A tryptophan lies in a surface loop of the target, an archaeal thioredoxin family protein, immediately before the paired cysteines typical of that family. Its broad indole ring offers a binder a nonpolar surface, while a nearby acidic loop offers partners for hydrogen bonds and salt bridges. The binder is a nanobody (VHH), numbered sequentially along its chain rather than by an antibody scheme. All structures and binding effects described here are computed, not measured.

Target sequence: MLAMFETSEKKELMGKIAKEKSLVLFYASWCPDCARFMPTFNSLASKTKVTLLKAVIDEDENPIWDDFKIGRVPTVVLFENGKEKGRVEEKGGSIDAAKLKRLL

Starting nanobody: QVQLVESGGGLVRPGGSLRLSCAASGSISSFIAMGWYRQAPGKQRELVARIISDGSTKYADSVKGRFTISRDNAKNAVYLQMNSLKPEDTAVYYCNARLSSRPGDHYWGQGTQVTVSS

A model of the two together, with the target as the first chain:
């Protein structure tokens, strides 16, 4: 059974978001808030036709942090035509569900 | 202001065991994640094992089934039980502890040498 597409590589991520409208979860495996949010993000696969992607950015040196302006994890960003259309950042340990719903 | 202090390294023969300990000193409330990394000469530092605040763990494939990470939250301490040690486990082992979900918000220990040699 194939898992949702996931990458730690900036070039690969850029290639995916250039091709289609994409909702990207930026996360780190050391992040408990990310682990708590993950089931909610995964459940969106049955609720939207937008392509779901994961960017795992465990290393502080990963250029994705700076180049996508990710200041904390988890962060969810919507891309269309290779451009950011909106984002929801973690606040108080969670992703605001109402904001996430409006993003889609 | 926070110091991570590793202990338990040393010289051991192949097949042997070591237990690494890492404890935080200084004023601190708690870490969201703690773990062990290692670096052998001429190689990049790699994750060995990590435990996050919900108790879940992650291990490098090369150590699964041989190493066990555990945590004492009251002491802000993390431990690595290393069994069935191999020469390729030879490295400096570093403790790491994270305060928050922001990049760079973590501490490193000074490292403890583990040498596996006959």
């Amino acid at each position: 059974m194939l898992a949702m597409f996931e990458t730690s590589e900036k070039k690969e991520l850029m290639g995916k978001i250039a091709k289609e409208k994409s909702l990207v979860l930026f996360y780190a495996s050391w992040c408990p808030d990310c682990a708590r949010f993950m089931p909610t993000f995964n459940s969106l696969a049955s609720k939207t036709k937008v392509t779901l992607l994961k960017a795992v950015i465990d290393e502080d040196e990963n250029p994705i942090w700076d180049d996508f302006k990710i200041g904390r994890v988890p962060t969810v960003v919507l891309f269309e035509n290779g451009k950011e259309k909106g984002r929801v950042e973690e606040k108080g340990g969670s992703i605001d569900a109402a904001k996430l719903k409006r993003l889609l | 202001q926070v110091q991570l202090v590793e202990s338990g390294g040393g010289l051991v023969r192949p097949g042997g065991s070591l237990r690494l300990s890492c404890a935080a000193s200084g004023s601190i409330s708690s870490f969201i994640a703690m773990g062990w990394y290692r670096q052998a000469p001429g190689k990049q530092r790699e994750l060995v094992a990590r435990i996050i605040s919900d108790g879940s763990t992650k291990y490098a494939d090369s150590v699964k089934g041989r190493f066990t990470i555990s945590r004492d939250n009251a002491k802000n301490a993390v431990y690595l039980q290393m069994n069935s040690l191999k020469p390729e486990d030879t490295a400096v082992y570093y403790c790491n502890a994270r305060l928050s979900s922001r990049p760079g918000d973590h501490y490193w220990g000074q490292g403890t040498q583990v040498t596996v040699s006959s």

In the starting model, the target's tryptophan, W30, touches all three binding loops of the nanobody: I32 and A33 in CDR1, R50 and I52 in CDR2, and R98 in CDR3. The acidic loop runs from target D58 to E61. Binder R50 and K58 form salt bridges with D58, and binder R98 forms one with D60. Further along CDR3, S101 pairs backbone to backbone with target V73, and P103 rests on target W65.

Each variant carries one or more swaps in the nanobody and is compared with the reference, meaning the best design so far. The starting nanobody is the first reference.

## Variant 1: I52F+S100N+P103G

Relative to the reference, I52F+S100N+P103G is predicted to weaken the association with the target greatly. In the reference, binder I52 lies against target W30 and P32, S100 grazes W30, and P103 rests on W65. The variant has no reliable bound structure, so its contacts are unknown. Glycine removes the proline ring and loosens CDR3, while phenylalanine adds bulk to CDR2, but no single swap can be blamed.

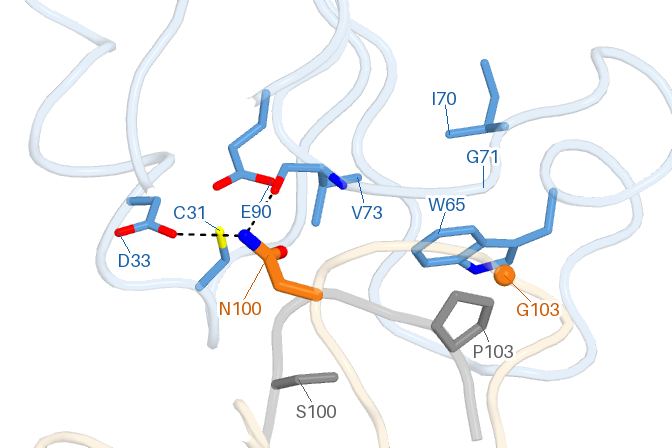
P103G and S100N near target C31, D33, W65, I70, G71, V73 and E90, with old side chains gray, new ones orange and target residues blue. The close-ups each come from a single predicted structure, whose polar contacts are dashed; the text follows the consensus of the predictions, so the two can differ.

## Variant 2: R102G

With R102G, predicted binding goes down sharply. Binder R102, in CDR3, sits close to target R72, so removing its positive charge might seem to relieve a repulsion. Yet the variant cannot be placed on the target with confidence. The contacts do not explain this, although glycine may leave the loop too flexible to hold its binding shape.

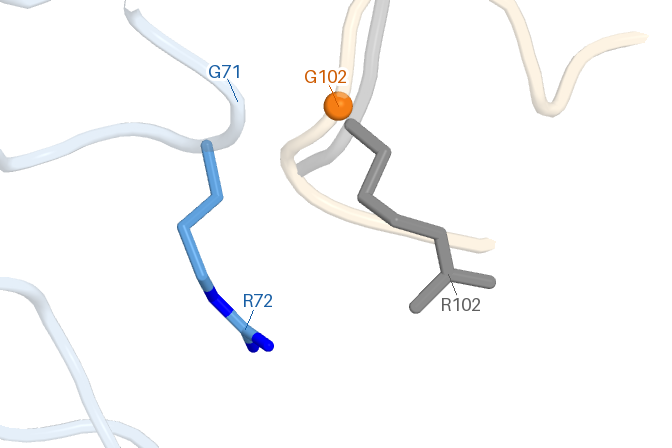
R102G beside target G71 and R72.

## Variant 3: I32N+A33S+S53H

The I32N+A33S+S53H change is expected to hurt binding badly. Binder I32 covers target W30 and P32, binder A33 also touches W30, and S53 in CDR2 only brushes P32. No dependable complex emerges after the swaps. Polar groups are probably costly to bury against these nonpolar rings, though the larger histidine could also contribute.

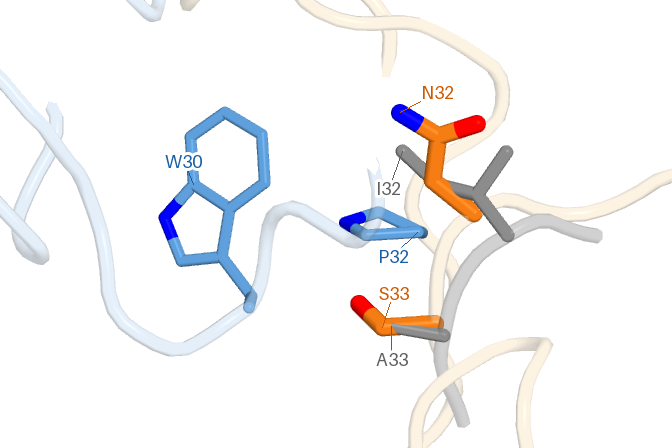
I32N and A33S next to target W30 and P32.

## Variant 4: H106Q

For the H106Q variant, the predicted strength of binding grows. Binder H106, late in CDR3, makes a hydrogen bond to target D60, and glutamine keeps that bond. Its flexible side chain may present a donor to the carboxylate more comfortably than the histidine ring does, but the unchanged contact leaves the cause uncertain. H106Q is carried forward, and this variant becomes the reference.

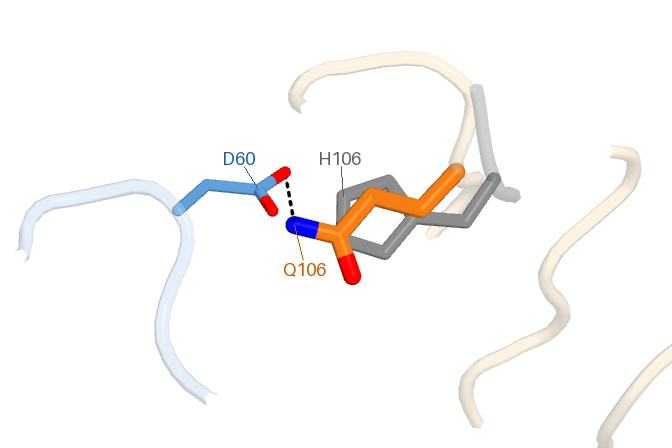
H106Q beside target D60.

## Variant 5: R50K+I52P+S101D

With R50K+I52P+S101D, modelled binding goes down. Lysine at binder position 50 retains the arginine's hydrogen bond to target S29 and its contact with W30, but loses the salt bridge to D58. Proline at 52 only skims S29, W30 and P32, whereas isoleucine sits firmly on the latter two.

Aspartate at 101 keeps the backbone pairing with target V73 and gains a salt bridge to R72. However, it gives up serine's additional hydrogen bond to the V73 backbone and comes near the like charge of target D33. The new salt bridge apparently cannot offset the combined losses, and the reference stands.

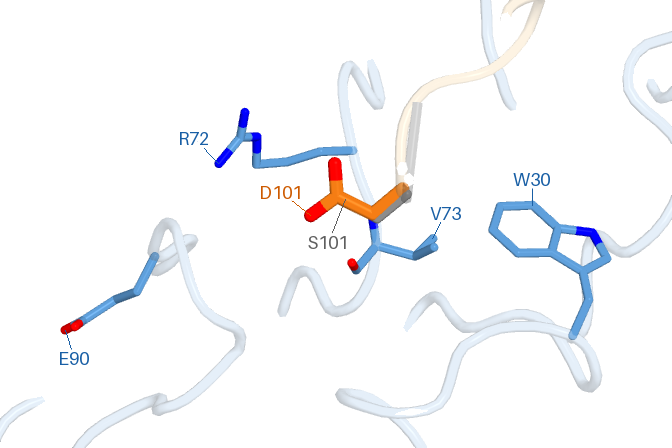
S101D among target W30, R72, V73 and E90.

## Variant 6: A33F+R98M+S101R

Given A33F+R98M+S101R, the model expects greatly diminished binding. Binder A33 and R98 both touch target W30, R98 also pairs with D60, and S101 bonds to V73. No credible binding arrangement is found for the variant. Methionine cannot form the salt bridge, and the other two swaps put large side chains where small ones fit, so any of the three could be responsible.

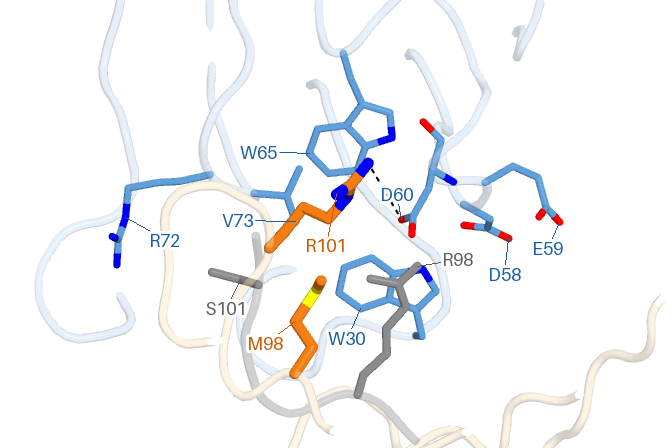
S101R and R98M with target W30, D58, E59, D60, W65, R72 and V73.

## Variant 7: I52P+S101R+P103A

Relative to the reference, I52P+S101R+P103A is predicted to weaken the association severely. The swaps alter the binder residues that meet target W30 and P32, V73, and W65, respectively, and the variant's position on the target is left uncertain. Proline and alanine offer less packing surface than the residues they replace, and arginine may crowd the pairing with V73. These possibilities cannot be separated here.

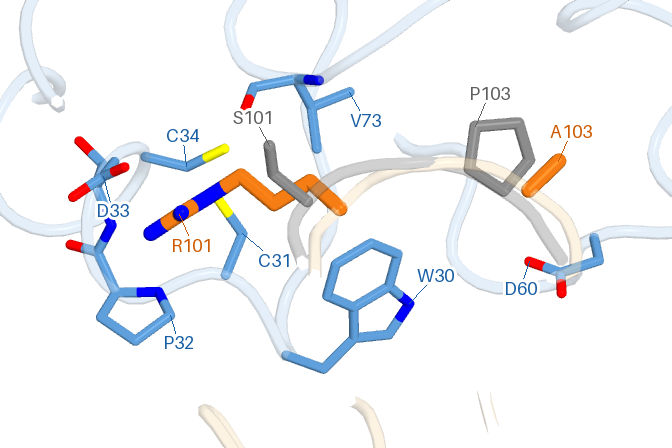
S101R and P103A, with the variant laid onto the earlier design's pose, near target W30, C31, P32, D33, C34, D60 and V73.

## Variant 8: S101T

With S101T, predicted binding stays about where it is. Threonine preserves what binder S101 does at target V73: the backbone pairing, the additional hydrogen bond and the packing. Both residues are small and carry a hydroxyl, and the extra methyl group seems to fit without adding anything useful. The reference keeps serine.

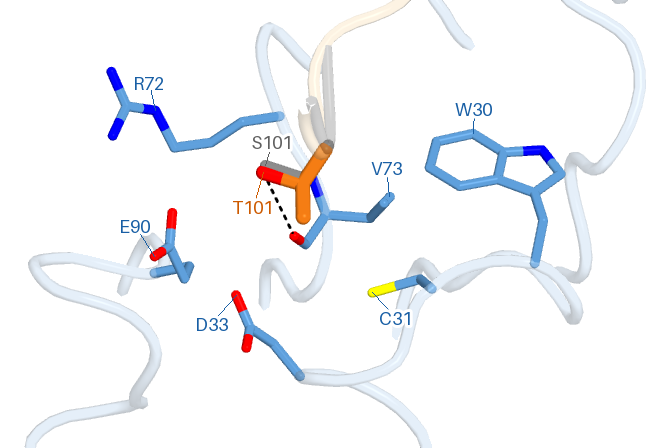
S101T among target W30, C31, D33, R72, V73 and E90.

## Variant 9: S100G

The S100G change hurts predicted binding. Serine and glycine at this CDR3 position both make only glancing contact with target W30, and the differences appear elsewhere. Binder P103 gains contact with target D60, while binder I52 loses contact with target P32. This suggests that position 100 helps set the shape of the loop, and through it the way the whole nanobody sits.

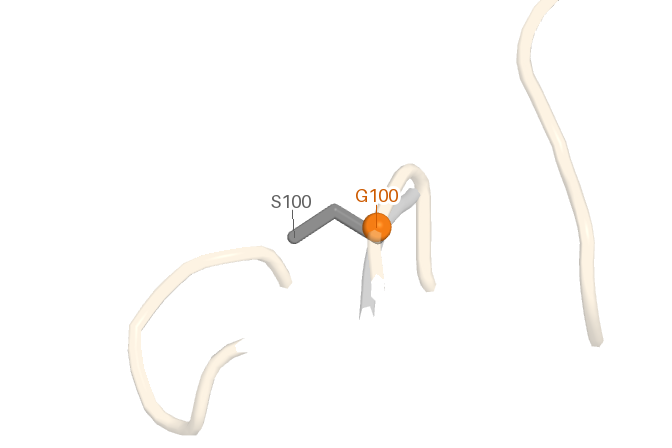
S100G, with no target residue close enough to be drawn.

## Variant 10: G104D

For the G104D variant, the computed strength of binding shrinks greatly. The backbone of binder G104 makes a hydrogen bond to target D60, whereas aspartate holds no lasting contact with the target. Binder S101 also loses a hydrogen bond to the V73 backbone and gains one to target E90. A carboxylate near D60 is plausibly repelled, disturbing CDR3, and in this variant nothing appears to make up for the lost bond.

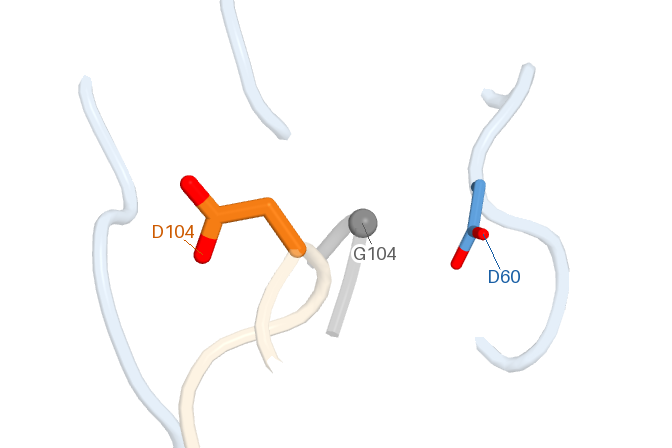
G104D near target D60.

## Variant 11: I32W

With I32W, predicted binding falls steeply. Isoleucine in the binder's CDR1 fits against target W30 and P32, but the tryptophan variant yields no trustworthy bound structure. The new side chain is also nonpolar, so the likelier difficulty is its size and shape, which the rest of this interface may not accommodate.

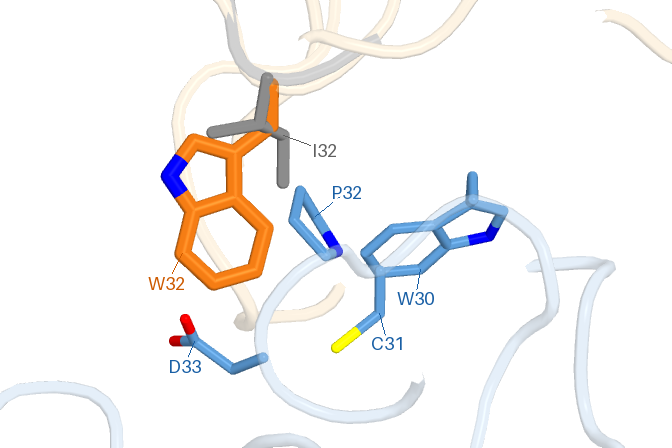
I32W beside target W30, C31, P32 and D33.

## Variant 12: I32S

Given I32S, the model expects much poorer binding. Serine still touches target P32 but no longer reaches W30, whereas isoleucine contacts both. The result suggests that binder position 32 needs enough nonpolar surface to help cover the target's indole ring.

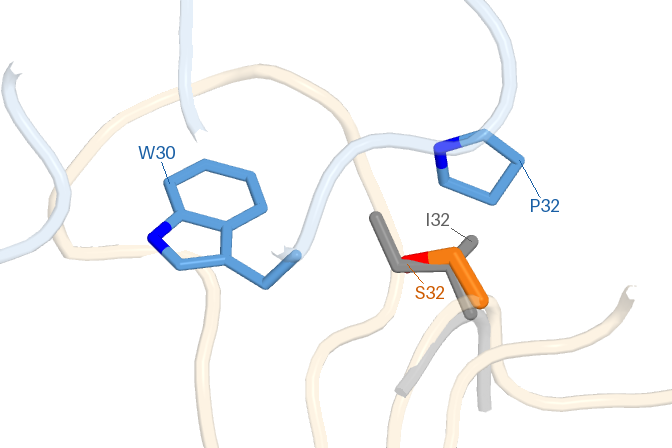
I32S next to target W30 and P32.

## Variant 13: R50F+S100K+S101R

Relative to the reference, R50F+S100K+S101R is predicted to weaken the association drastically. Binder R50 lies against target W30 while bonding to S29 and D58, and a phenyl ring can supply neither polar contact. The two CDR3 serines, one grazing W30 and the other bonded to V73, become long, positively charged residues. No convincing complex results. Every variant with S101R so far has fared this way, but always alongside other swaps, so its share is unknown.

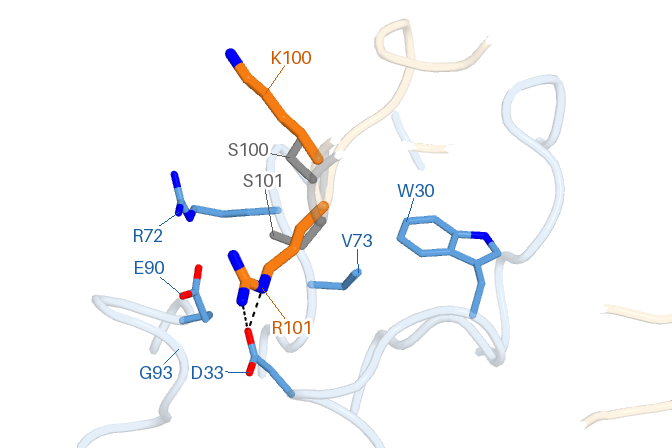
S101R and S100K with target W30, D33, R72, V73, E90 and G93.

## Variant 14: G104N

With G104N, modelled binding is essentially unchanged. Asparagine keeps the backbone hydrogen bond to target D60 and also packs against that residue. Because asparagine is nearly the same size as aspartate, the comparison with variant 10 points to charge rather than bulk as the difficulty there. The reference keeps glycine.

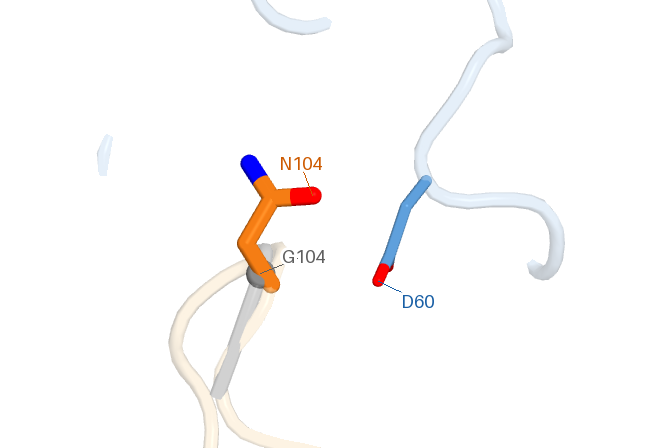
G104N beside target D60.

## Variant 15: S100I

The S100I change is computed to hurt binding greatly. Isoleucine, like serine, only brushes target W30. Binder P103 again picks up contact with D60, and binder S101 loses both its packing on target V73 and a hydrogen bond to that residue's backbone. With smaller and larger replacements both faring worse, serine at 100 probably serves by keeping its neighbours in position.

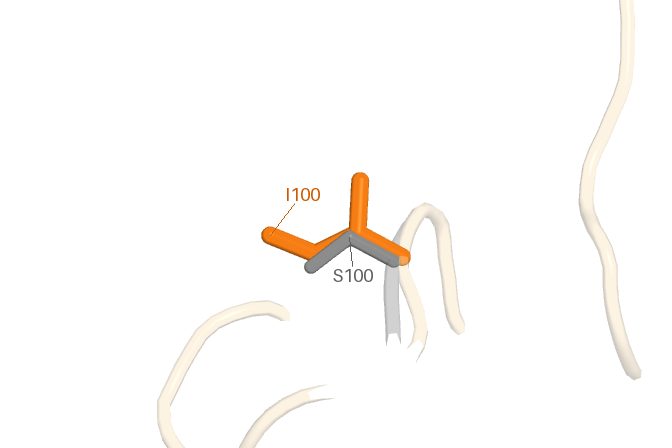
S100I, with no target residue near enough to be shown.

## Variant 16: I32W+P103R+G104D

For the I32W+P103R+G104D variant, the predicted strength of binding grows. Binder W32 spreads across target W30, C31, P32 and D33, extending the patch covered by isoleucine. Arginine at 103 keeps the proline's packing on target W65, adds salt bridges to D60 and D66, and makes a hydrogen bond to the D60 backbone. Its own backbone pairs with target G71. Binder D104 again has no stable contact.

The surrounding interface adjusts as well. Framework residue Y37 now packs against target E59 and hydrogen bonds to it, and binder R50 gains a salt bridge to the same glutamate. In exchange, R50 loses its bond to S29, I52 leaves target P32, and S101 loses a hydrogen bond to the V73 backbone.

I32W and G104D are each strongly unfavorable alone, so their effects depend on context. R103 may replace the lost attachment to D60 and offset the charge of D104, while a slightly different seating may make room for W32. P103R is never tried alone, however, so the gain belongs to the combination. All three swaps pass into the new reference.

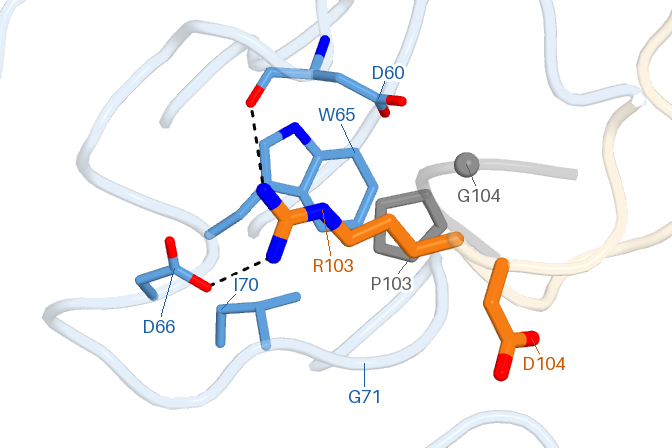
P103R and G104D with target D60, W65, D66, I70 and G71.

## Variant 17: I52F

With I52F, predicted binding drops sharply. Binder I52 rests on target W30 in the current reference, and phenylalanine keeps that contact while also reaching S29. The contacts alone do not account for the drop, though a rigid ring may fit this crowded spot less well than a compact, branched side chain. Isoleucine is retained.

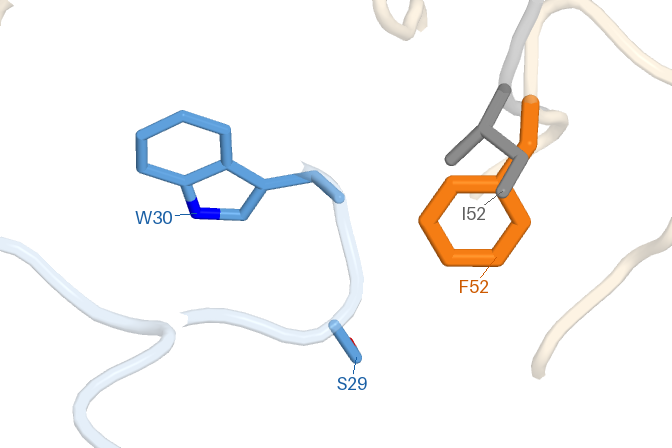
I52F against target S29 and W30.

## The resulting design

The best design overall is variant 16, which differs from the start by I32W+P103R+G104D+H106Q. It is predicted to bind far better than the starting nanobody, and its interface is modelled with moderate confidence.

Final nanobody: QVQLVESGGGLVRPGGSLRLSCAASGSISSFWAMGWYRQAPGKQRELVARIISDGSTKYADSVKGRFTISRDNAKNAVYLQMNSLKPEDTAVYYCNARLSSRRDDQYWGQGTQVTVSS

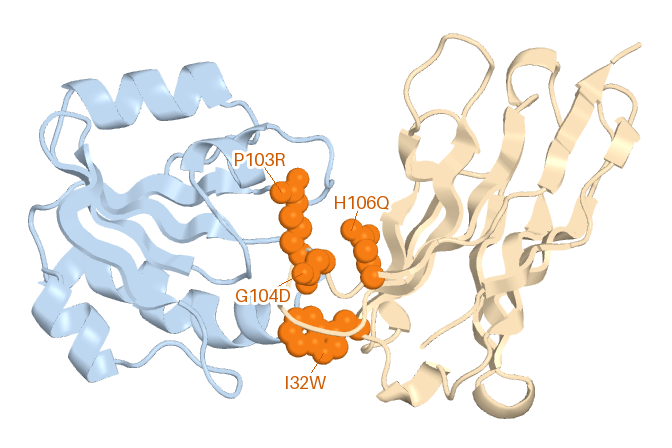
The whole final complex, with the target pale blue, the binder pale orange and the side chains that differ from the start as orange spheres.

## What this target asks of a binder

The predictions favor enclosing target W30 with nonpolar surface, supplied here by binder W32, I52 and the side chains of R50 and R98. Position 52 does best with isoleucine. Position 32 suits a sizeable hydrophobic residue, although tryptophan is favored only together with P103R+G104D.

The target's acidic residues favor positive charges and hydrogen bond donors. Binder R50 and K58 meet D58, R50 and Y37 meet E59, and framework R45 meets E61. Binder R98, R103 and Q106 converge on D60, with R103 also reaching W65 and D66. At target V73, the models favor backbone pairing from a small hydroxyl-bearing residue at 101, and in the final design this serine also bonds to target R72 and E90.

The predictions argue against serine at 32, phenylalanine at 52, glycine or isoleucine at 100, glycine at 102, and aspartate at 104 without its accompanying swaps. Variants that replace R50 or R98, or put a charge at 101, also fare poorly, though those swaps appear only in combinations.